# Binder notes: Holo-[acyl-carrier-protein] synthase (Eubacteriales)

Target sequence: MIRGIGIDVLSVDRIARSMENPRFLSRMFTEGEQTKIMRGGPSTAAGIFAAKEAVVKALGTGFDGIAFHDVEVVWSVKGQPEARLTGGAAARLSAVEADRVHLSISHDGGRAVAIAVLEGE

Starting minibinder: SRAIREFSNLVSYIFSLITKGAPKSEILRGLDKAFDFAKRQGLDRRFLDRAQDEARYIVRNSDSYDGEKKVMNVLNEVFDRFAAFVRAREGNQ

Modelled complex:
């Protein structure tokens, strides 16, 4: 059963501007995410940022009571993005009676788009 | 520390608003919420009033890119002072 859906779209240029601040990456992204961003640049950061936003929109709260690090985007062996939720995000996932998060991230025209689907029994 | 974590979340939220190009009114509300929290925690009121006034002025009156960068720098300075203040308070043994 679908328990929530979220979508977010983010300009790669806007995230690139924010990344010029020396504290932006560590403030918004986990160490694992930062490693991925170092390889993929602002486009990868925009995708991860959009995915975090999509997840918390699906949870119905935004980042109210949820830290940006509580939603971590990781990649499977096959290269598919997955959401790992901890802290406030995990609590919200349980509160909406979901136990799985499905992510899709795409890039087109200088933008990243992400969709999150929450699923439960 | 719970106080540092909460303030970090408030600052991160403002960073996200700036990054998304949110309306100035939302950014100003985020700033006020973060500074009100820091004031309730007891950090130097004069420092916080000056930094809050500076950040608000920049949001109201600046062009998008340069102003965004300056606001983020102000918030980084405030966060560093806040974290140092809280650590000194909690580590006072």
């Amino acid at each position: 059963m679908i328990r929530g859906i979220g979508i977010d779209v983010l300009s790669v240029d806007r995230i690139a501007r924010s990344m010029e601040n020396p504290r932006f990456l560590s403030r918004m992204f986990t160490e694992g995410e930062q490693t991925k961003i170092m390889r993929g640049g602002p486009s990868t950061a925009a995708g991860i940022f959009a995915a975090k936003e999509a997840v918390v929109k699906a949870l119905g709260t935004g980042f109210d009571g949820i830290a940006f690090h509580d939603v971590e985007v990781v990649w499977s062996v096959k290269g598919q993005p997955e959401a790992r939720l901890t802290g406030g995000a995990a609590a919200r996932l349980s509160a909406v009676e979901a136990d799985r998060v499905h992510l899709s991230i795409s890039h087109d025209g200088g933008r990243a788009v992400a969709i999150a689907v929450l699923e439960g029994e | 520390s719970r106080a540092i974590r909460e303030f970090s979340n408030l600052v991160s939220y403002i960073f996200s608003l700036i990054t998304k190009g949110a309306p100035k009114s939302e950014i100003l509300r985020g700033l006020d919420k973060a500074f009100d929290f820091a004031k309730r925690q007891g950090l130097d009121r004069r420092f916080l009033d000056r930094a809050q006034d500076e950040a608000r002025y920049i949001v109201r009156n600046s062009d998008s890119y340069d102003g965004e960068k300056k606001v983020m720098n102000v918030l980084n300075e405030v966060f560093d002072r806040f974290a140092a203040f809280v650590r000194a308070r909690e580590g006072n043994q």

No laboratory measurement supports the structures or the binding outcomes on this page; both are computed.

## 1. N73A

Let's talk about N73A. N73 sits on binder helix 4 and hydrogen-bonds to the target's N21. By prediction, replacing it doesn't change binding to the target, and the template stays as it is. A73 has no polar side chain and only just reaches target N21. The lost hydrogen bond therefore seems to contribute little here.

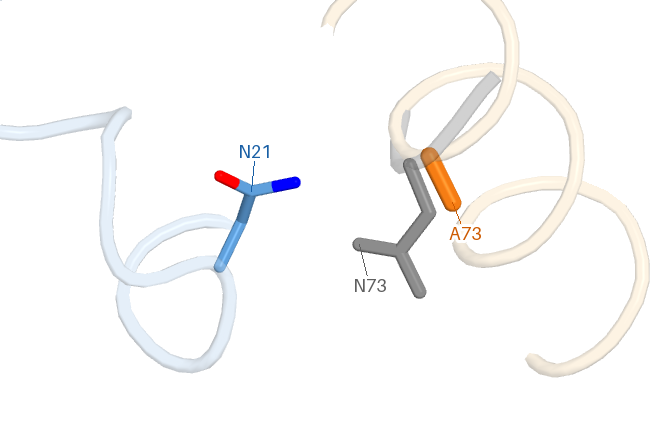
N73A in close-up, with the old side chain in gray, the new one in orange and target residue N21 in blue. Dashes in these pictures mark polar contacts in a single prediction; a bond that most other predictions lack is treated as absent in the text.

## 2. K20E

K20, on binder helix 1, packs against the target's F49 and forms a salt bridge with target E53. The substitution K20E reverses its charge. The mutant is annotated as strongly affinity-lowering, a computed label, so K20 stays in the template. The model gives no reliable placement for the complex, so no new contacts can be read. A likely reason is repulsion, since E20 would bring a negative charge towards target E53.

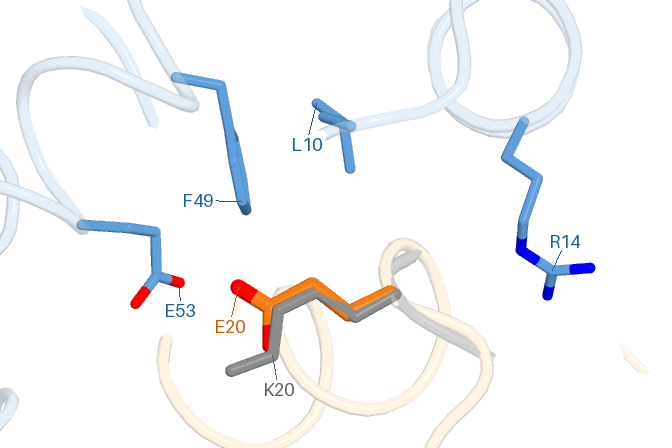
K20E laid onto the template's pose, with target residues L10, R14, F49 and E53.

## 3. V11I + T19I

This mutant changes two helix 1 residues. V11 packs on target R27. T19 hydrogen-bonds to target R14 through its backbone and to target S18, and it packs on I15, S18 and F49. The thing to know about V11I with T19I is that the pair is predicted to weaken the interaction with the target severely; neither is kept. I11 still packs on R27, and I19 keeps the backbone bond while touching S18, F24 and F49. The hydrogen bond to S18 is gone, as are K20's packing on F49 and M72's on N21. Isoleucine's lack of a polar group at 19 may contribute, but the two substitutions aren't separated.

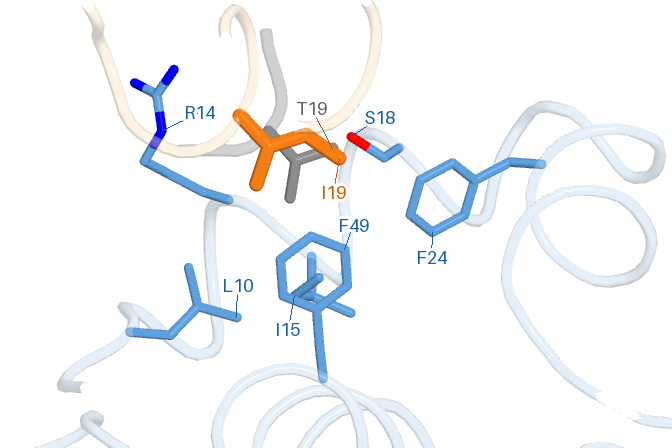
T19I in close-up, with target residues L10, R14, I15, S18, F24 and F49.

## 4. Y65H

Y65, on binder helix 4, packs on the target's R17 and E20 and hydrogen-bonds to E20. Y65H, applied to this binder, is predicted to yield a tighter binder of the target. H65 joins the template and is carried forward. It keeps the hydrogen bond to E20 and the packing on R17, but no longer packs on E20. Elsewhere, T19 now also packs on target F24. Histidine is smaller than tyrosine yet still aromatic and polar, which may suit this spot better.

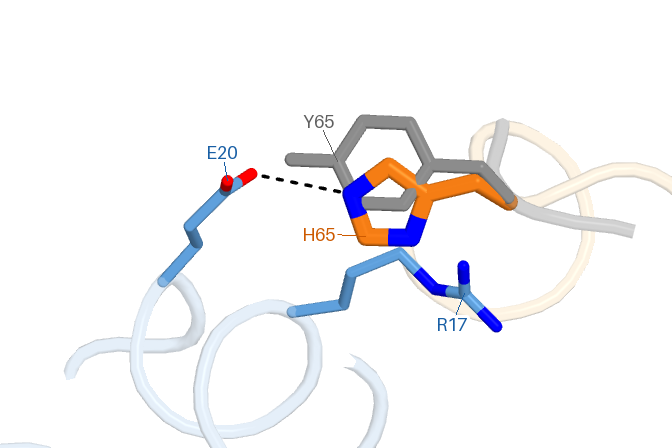
Y65H in close-up, with target residues R17 and E20.

## 5. I18L

Let's talk about I18L. I18 lies on helix 1, and its listed contact is a backbone hydrogen bond to target R14. The substitution isn't expected to change binding to the target, and the template keeps I18. L18 makes the same backbone bond. Leucine and isoleucine are also alike in size and greasiness, which probably explains the tie.

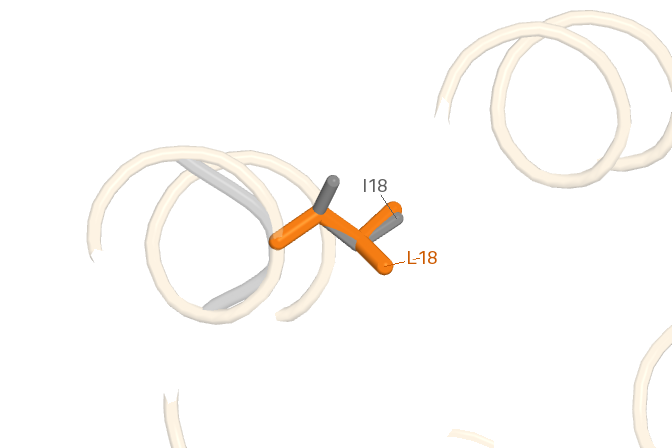
I18L in close-up; no target residue is close enough to be drawn.

## 6. F35Y + M72Y

F35, on helix 2, has no lasting contact with the target. M72, on helix 4, packs on target S18 and N21. Both become tyrosine. The mutant is annotated as affinity-lowering, again by prediction, and the template is unchanged. Y35 still has no lasting contact, while Y72 keeps M72's packing and adds a hydrogen bond to S18. Two contacts disappear elsewhere: Y13's packing on target D64 and N73's hydrogen bond to N21. The local contacts at 72 don't explain the decline, and the two substitutions can't be told apart.

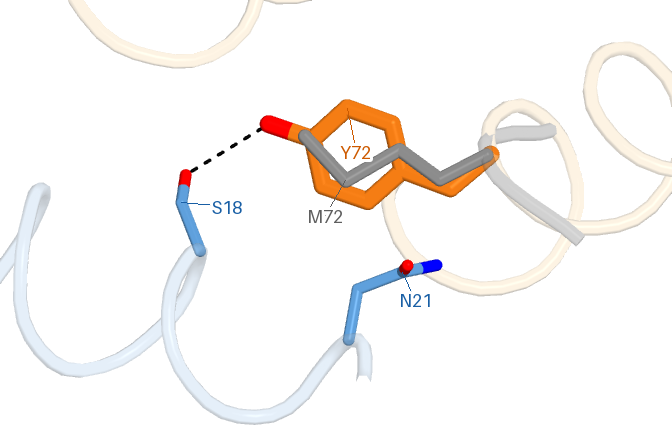
M72Y in close-up, with target residues S18 and N21.

## 7. I18Q + D80Q

I18 offers its backbone hydrogen bond to target R14, and D80, on helix 4, forms a salt bridge with target R23. Both become glutamine. The thing to know about this pair is that it is predicted to weaken the interaction with the target greatly, so the template retains I18 and D80. No dependable arrangement emerges from the model. Q80 has no charge to pair with R23, a plausible part of the loss, though I18Q may share the blame.

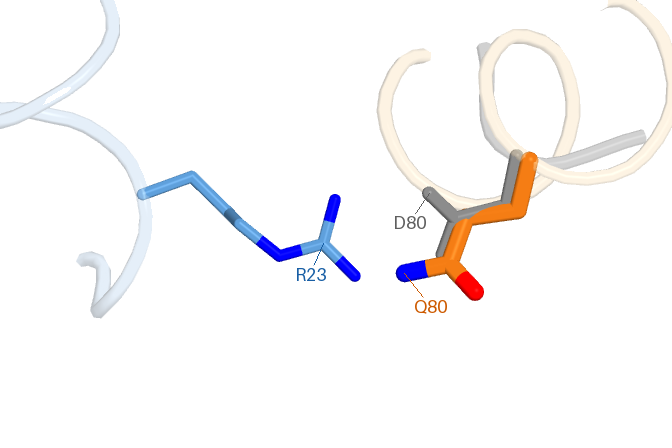
D80Q laid onto the template's pose, with target residue R23.

## 8. Y13E + I18L

Y13, on helix 1, packs on target F63 and D64; I18 makes its backbone bond to R14. Y13E with I18L, applied to this binder, is predicted to yield a much looser binder of the target. The template stays put. L18 keeps the backbone bond, but E13 is only marginally near target F68 and the whole binder shifts. T19's packing on F24, K33's salt bridge with D64 and H65's hydrogen bond to E20 are all lost. Since I18L alone is neutral, Y13E is the likelier cause: glutamate lacks an aromatic ring and shares D64's negative charge.

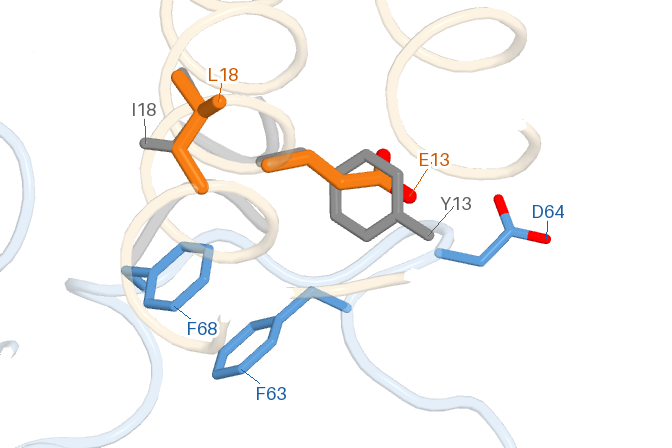
Y13E and I18L in close-up, with target residues F63, D64 and F68.

## 9. T19E + N73Y

Let's talk about T19E with N73Y. T19 bonds to target R14 through its backbone, hydrogen-bonds to S18 and packs on I15, S18, F24 and F49. N73 hydrogen-bonds to target N21. Together the substitutions are predicted to hurt binding to the target badly, and neither enters the template. The modelled complex is too uncertain to show what replaces these contacts. A larger, charged side chain probably fits poorly among I15, F24 and F49, but the bulk of Y73 could matter too.

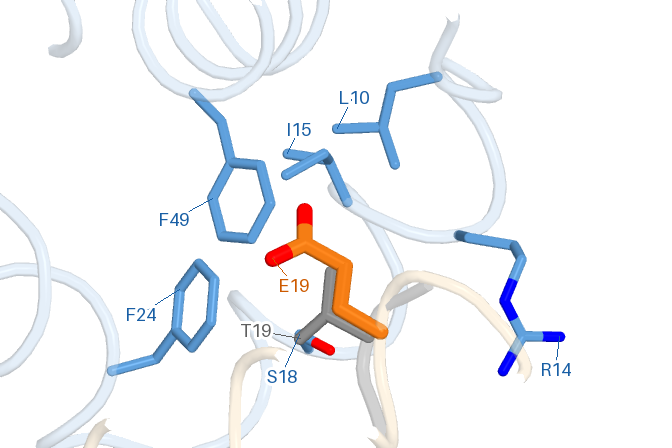
T19E laid onto the template's pose, with target residues L10, R14, I15, S18, F24 and F49.

## 10. I18T + M72L

Here I18, with its backbone bond to target R14, becomes threonine, and M72, which packs on target S18 and N21, becomes leucine. The mutant is annotated as strongly affinity-lowering in the predictions, so both original residues remain. T18 preserves the backbone bond. L72 loses S18 and only grazes N21, and N73's hydrogen bond to N21 goes as well. Leucine's shorter reach may cost contact at 72, though I18T isn't ruled out as a cause.

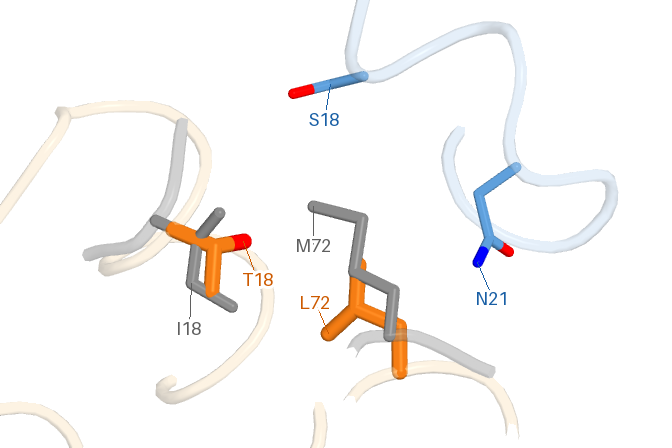
M72L and I18T in close-up, with target residues S18 and N21.

## 11. S16G + E68V

S16, on helix 1, packs on target F49 and F68. E68, on helix 4, forms a salt bridge with target R14. The thing to know about S16G with E68V is that it is predicted to weaken the interaction with the target sharply; the template doesn't change. The new complex can't be placed with confidence. V68 cannot pair with R14's charge, and G16 has no side chain to pack, so either loss could contribute.

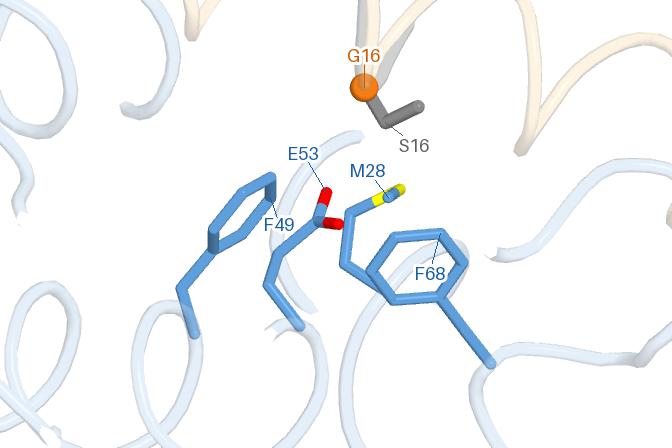
S16G laid onto the template's pose, with target residues M28, F49, E53 and F68.

## 12. T19D + K69E

T19 keeps the contacts described for T19E, and K69, on helix 4, forms a salt bridge with target E20. Both become acidic. T19D with K69E, applied to this binder, is predicted to yield a far looser binder of the target, and the template keeps T19 and K69. Again the model settles on no trustworthy pose. E69 would face E20 with a like charge, a probable source of repulsion, but the share due to D19 is unknown.

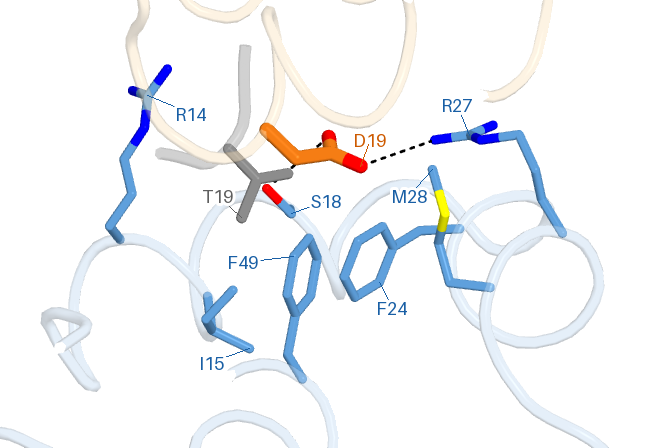
T19D in close-up, with target residues R14, I15, S18, F24, R27, M28 and F49.

## 13. K33W

Let's talk about K33W. K33, on helix 2, forms a salt bridge with target D64. The substitution is predicted to hurt binding to the target, and K33 stays. W33 finds no lasting contact, and Y13 stops packing on target F63 and D64. Tryptophan has no positive charge to offer D64, which likely accounts for part of the decline.

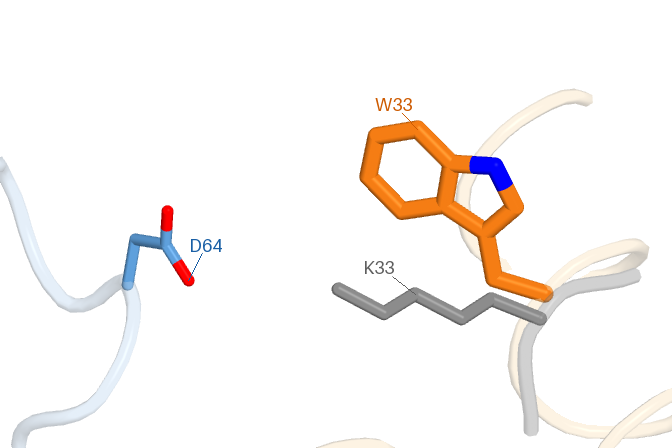
K33W in close-up, with target residue D64.

## 14. S12E + I18L

The side chain of S12, on helix 1, hydrogen-bonds to the backbone of target R27, while I18 makes its backbone bond to R14. The mutant is annotated as affinity-lowering, by prediction, and isn't adopted. L18 keeps its bond. E12 packs on target M28 and bonds to the backbone of F68 instead of R27, and H65 loses its hydrogen bond to E20. With I18L neutral by itself, S12E is the likelier culprit; its new contacts apparently don't make up for those lost.

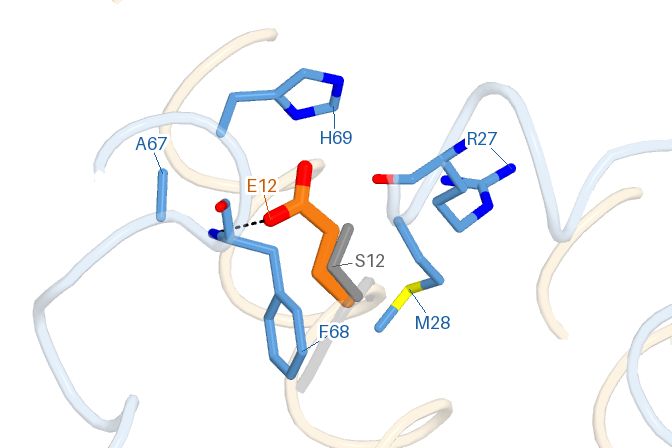
S12E in close-up, with target residues R27, M28, A67, F68 and H69.

## 15. V11D

V11 packs on target R27 from helix 1. The thing to know about V11D is that it is predicted to weaken the interaction with the target, so the template keeps valine. Yet D11 still packs on R27 and adds a salt bridge with it, and F15 gains packing on target N21. N73's hydrogen bond to N21 is lost, but N73A suggests that this bond is dispensable. The contacts leave the result unexplained.

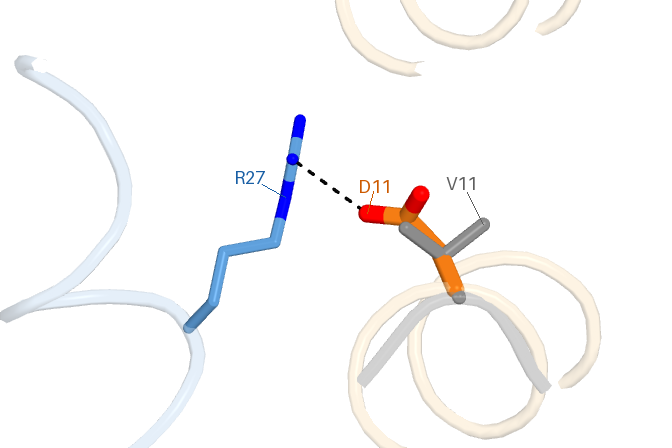
V11D in close-up, with target residue R27.

## 16. I18R + E68S

I18 has its backbone bond to target R14, and E68 has its salt bridge with the same residue. I18R with E68S, applied to this binder, is predicted to yield a much looser binder of the target. The template is untouched. R18 hardly meets R14, S68 has no lasting contact, and K69's salt bridge with E20 is lost. The pair adds a positive charge near R14 and removes a negative one, which probably disfavors binding, though the effects aren't separated.

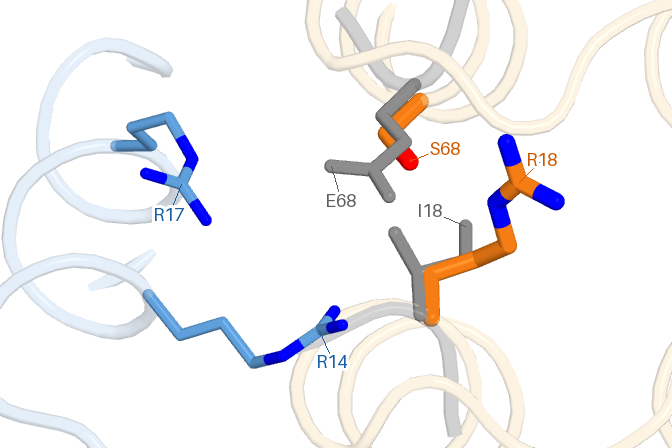
I18R and E68S in close-up, with target residues R14 and R17.

## 17. N76G

Let's talk about N76G. N76, on helix 4, hydrogen-bonds to target N21 and R27 and packs on R23. Its removal is predicted to hurt binding to the target severely, and N76 remains in the template. The model offers no firm pose. Glycine has no side chain with which to replace any of these contacts, the likely reason for the loss.

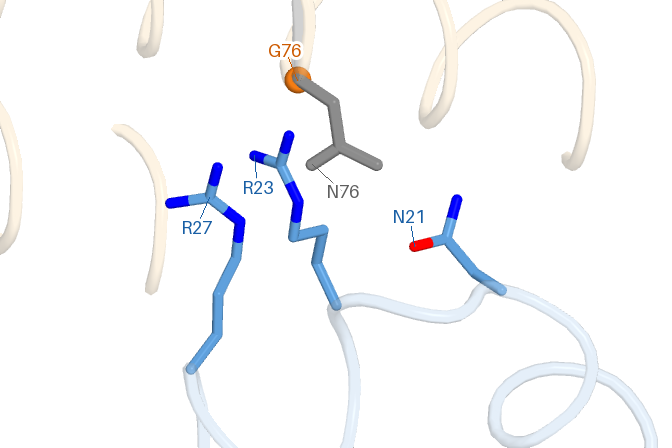
N76G laid onto the template's pose, with target residues N21, R23 and R27.

## 18. S12N + N76D

S12 bonds to the backbone of target R27 through its side chain; N76 hydrogen-bonds to N21 and R27 and packs on R23. The mutant is annotated as affinity-enhancing, by prediction, and both substitutions enter the template. N12 keeps the backbone bond, adds a hydrogen bond to R27's side chain and packs on R27 and M28. D76 keeps N21 and R23 and forms a salt bridge with R27. F15 gains packing on N21, while V11's packing on R27 and N73's bond to N21 disappear. The added negative charge beside R27 plausibly helps, but the gain belongs to the pair.

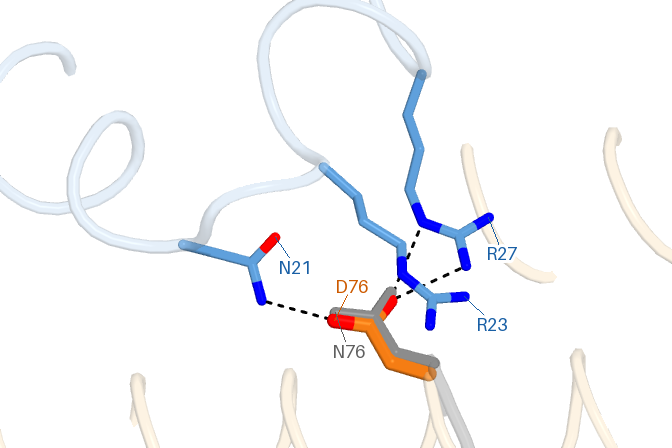
N76D in close-up, with target residues N21, R23 and R27.

## The resulting design

The best design carries Y65H, S12N and N76D, and is predicted to bind far better than the starting one.

Final sequence: SRAIREFSNLVNYIFSLITKGAPKSEILRGLDKAFDFAKRQGLDRRFLDRAQDEARYIVRNSDSHDGEKKVMNVLDEVFDRFAAFVRAREGNQ

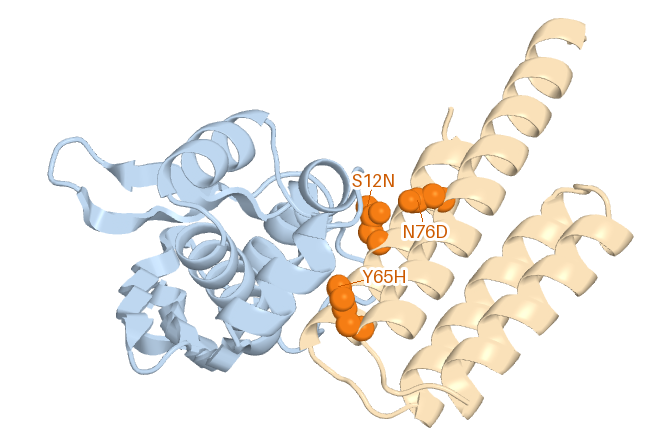
The whole final complex, with the target in pale blue, the binder in pale orange and the side chains that differ from the start as orange spheres.

## What this target wants from a binder

The predictions favor two binder helices, 1 and 4, whose charges complement the target's. On helix 4, acids at 68, 76 and 80 face target R14, R27 and R23, and K69 faces E20. On helix 1, K20 sits by E53. Reversing K20 alone is costly; the evidence at 68, 69 and 80 comes only from paired substitutions. At 76, a polar side chain looks necessary, and aspartate does well alongside N12.

T19 appears to want a small side chain that can hydrogen-bond to S18 while packing among I15, F24 and F49. Isoleucine, glutamate and aspartate all accompany large losses there, though always with a second substitution. Position 18 accepts isoleucine or leucine; glutamine, threonine and arginine appear only in poor pairs. Position 12 favors a short polar residue over glutamate, and 65 favors histidine over tyrosine. Y13 is best left aromatic near F63, and K33 positive near D64. M72 and S16 are safest unchanged, on less certain evidence.

N73 tolerates alanine, so its hydrogen bond is no priority. V11D is a caution: a new salt bridge does not guarantee better predicted binding. The main things to avoid are like charges facing each other, lost side chains at 76, and bulky or acidic replacements at 19.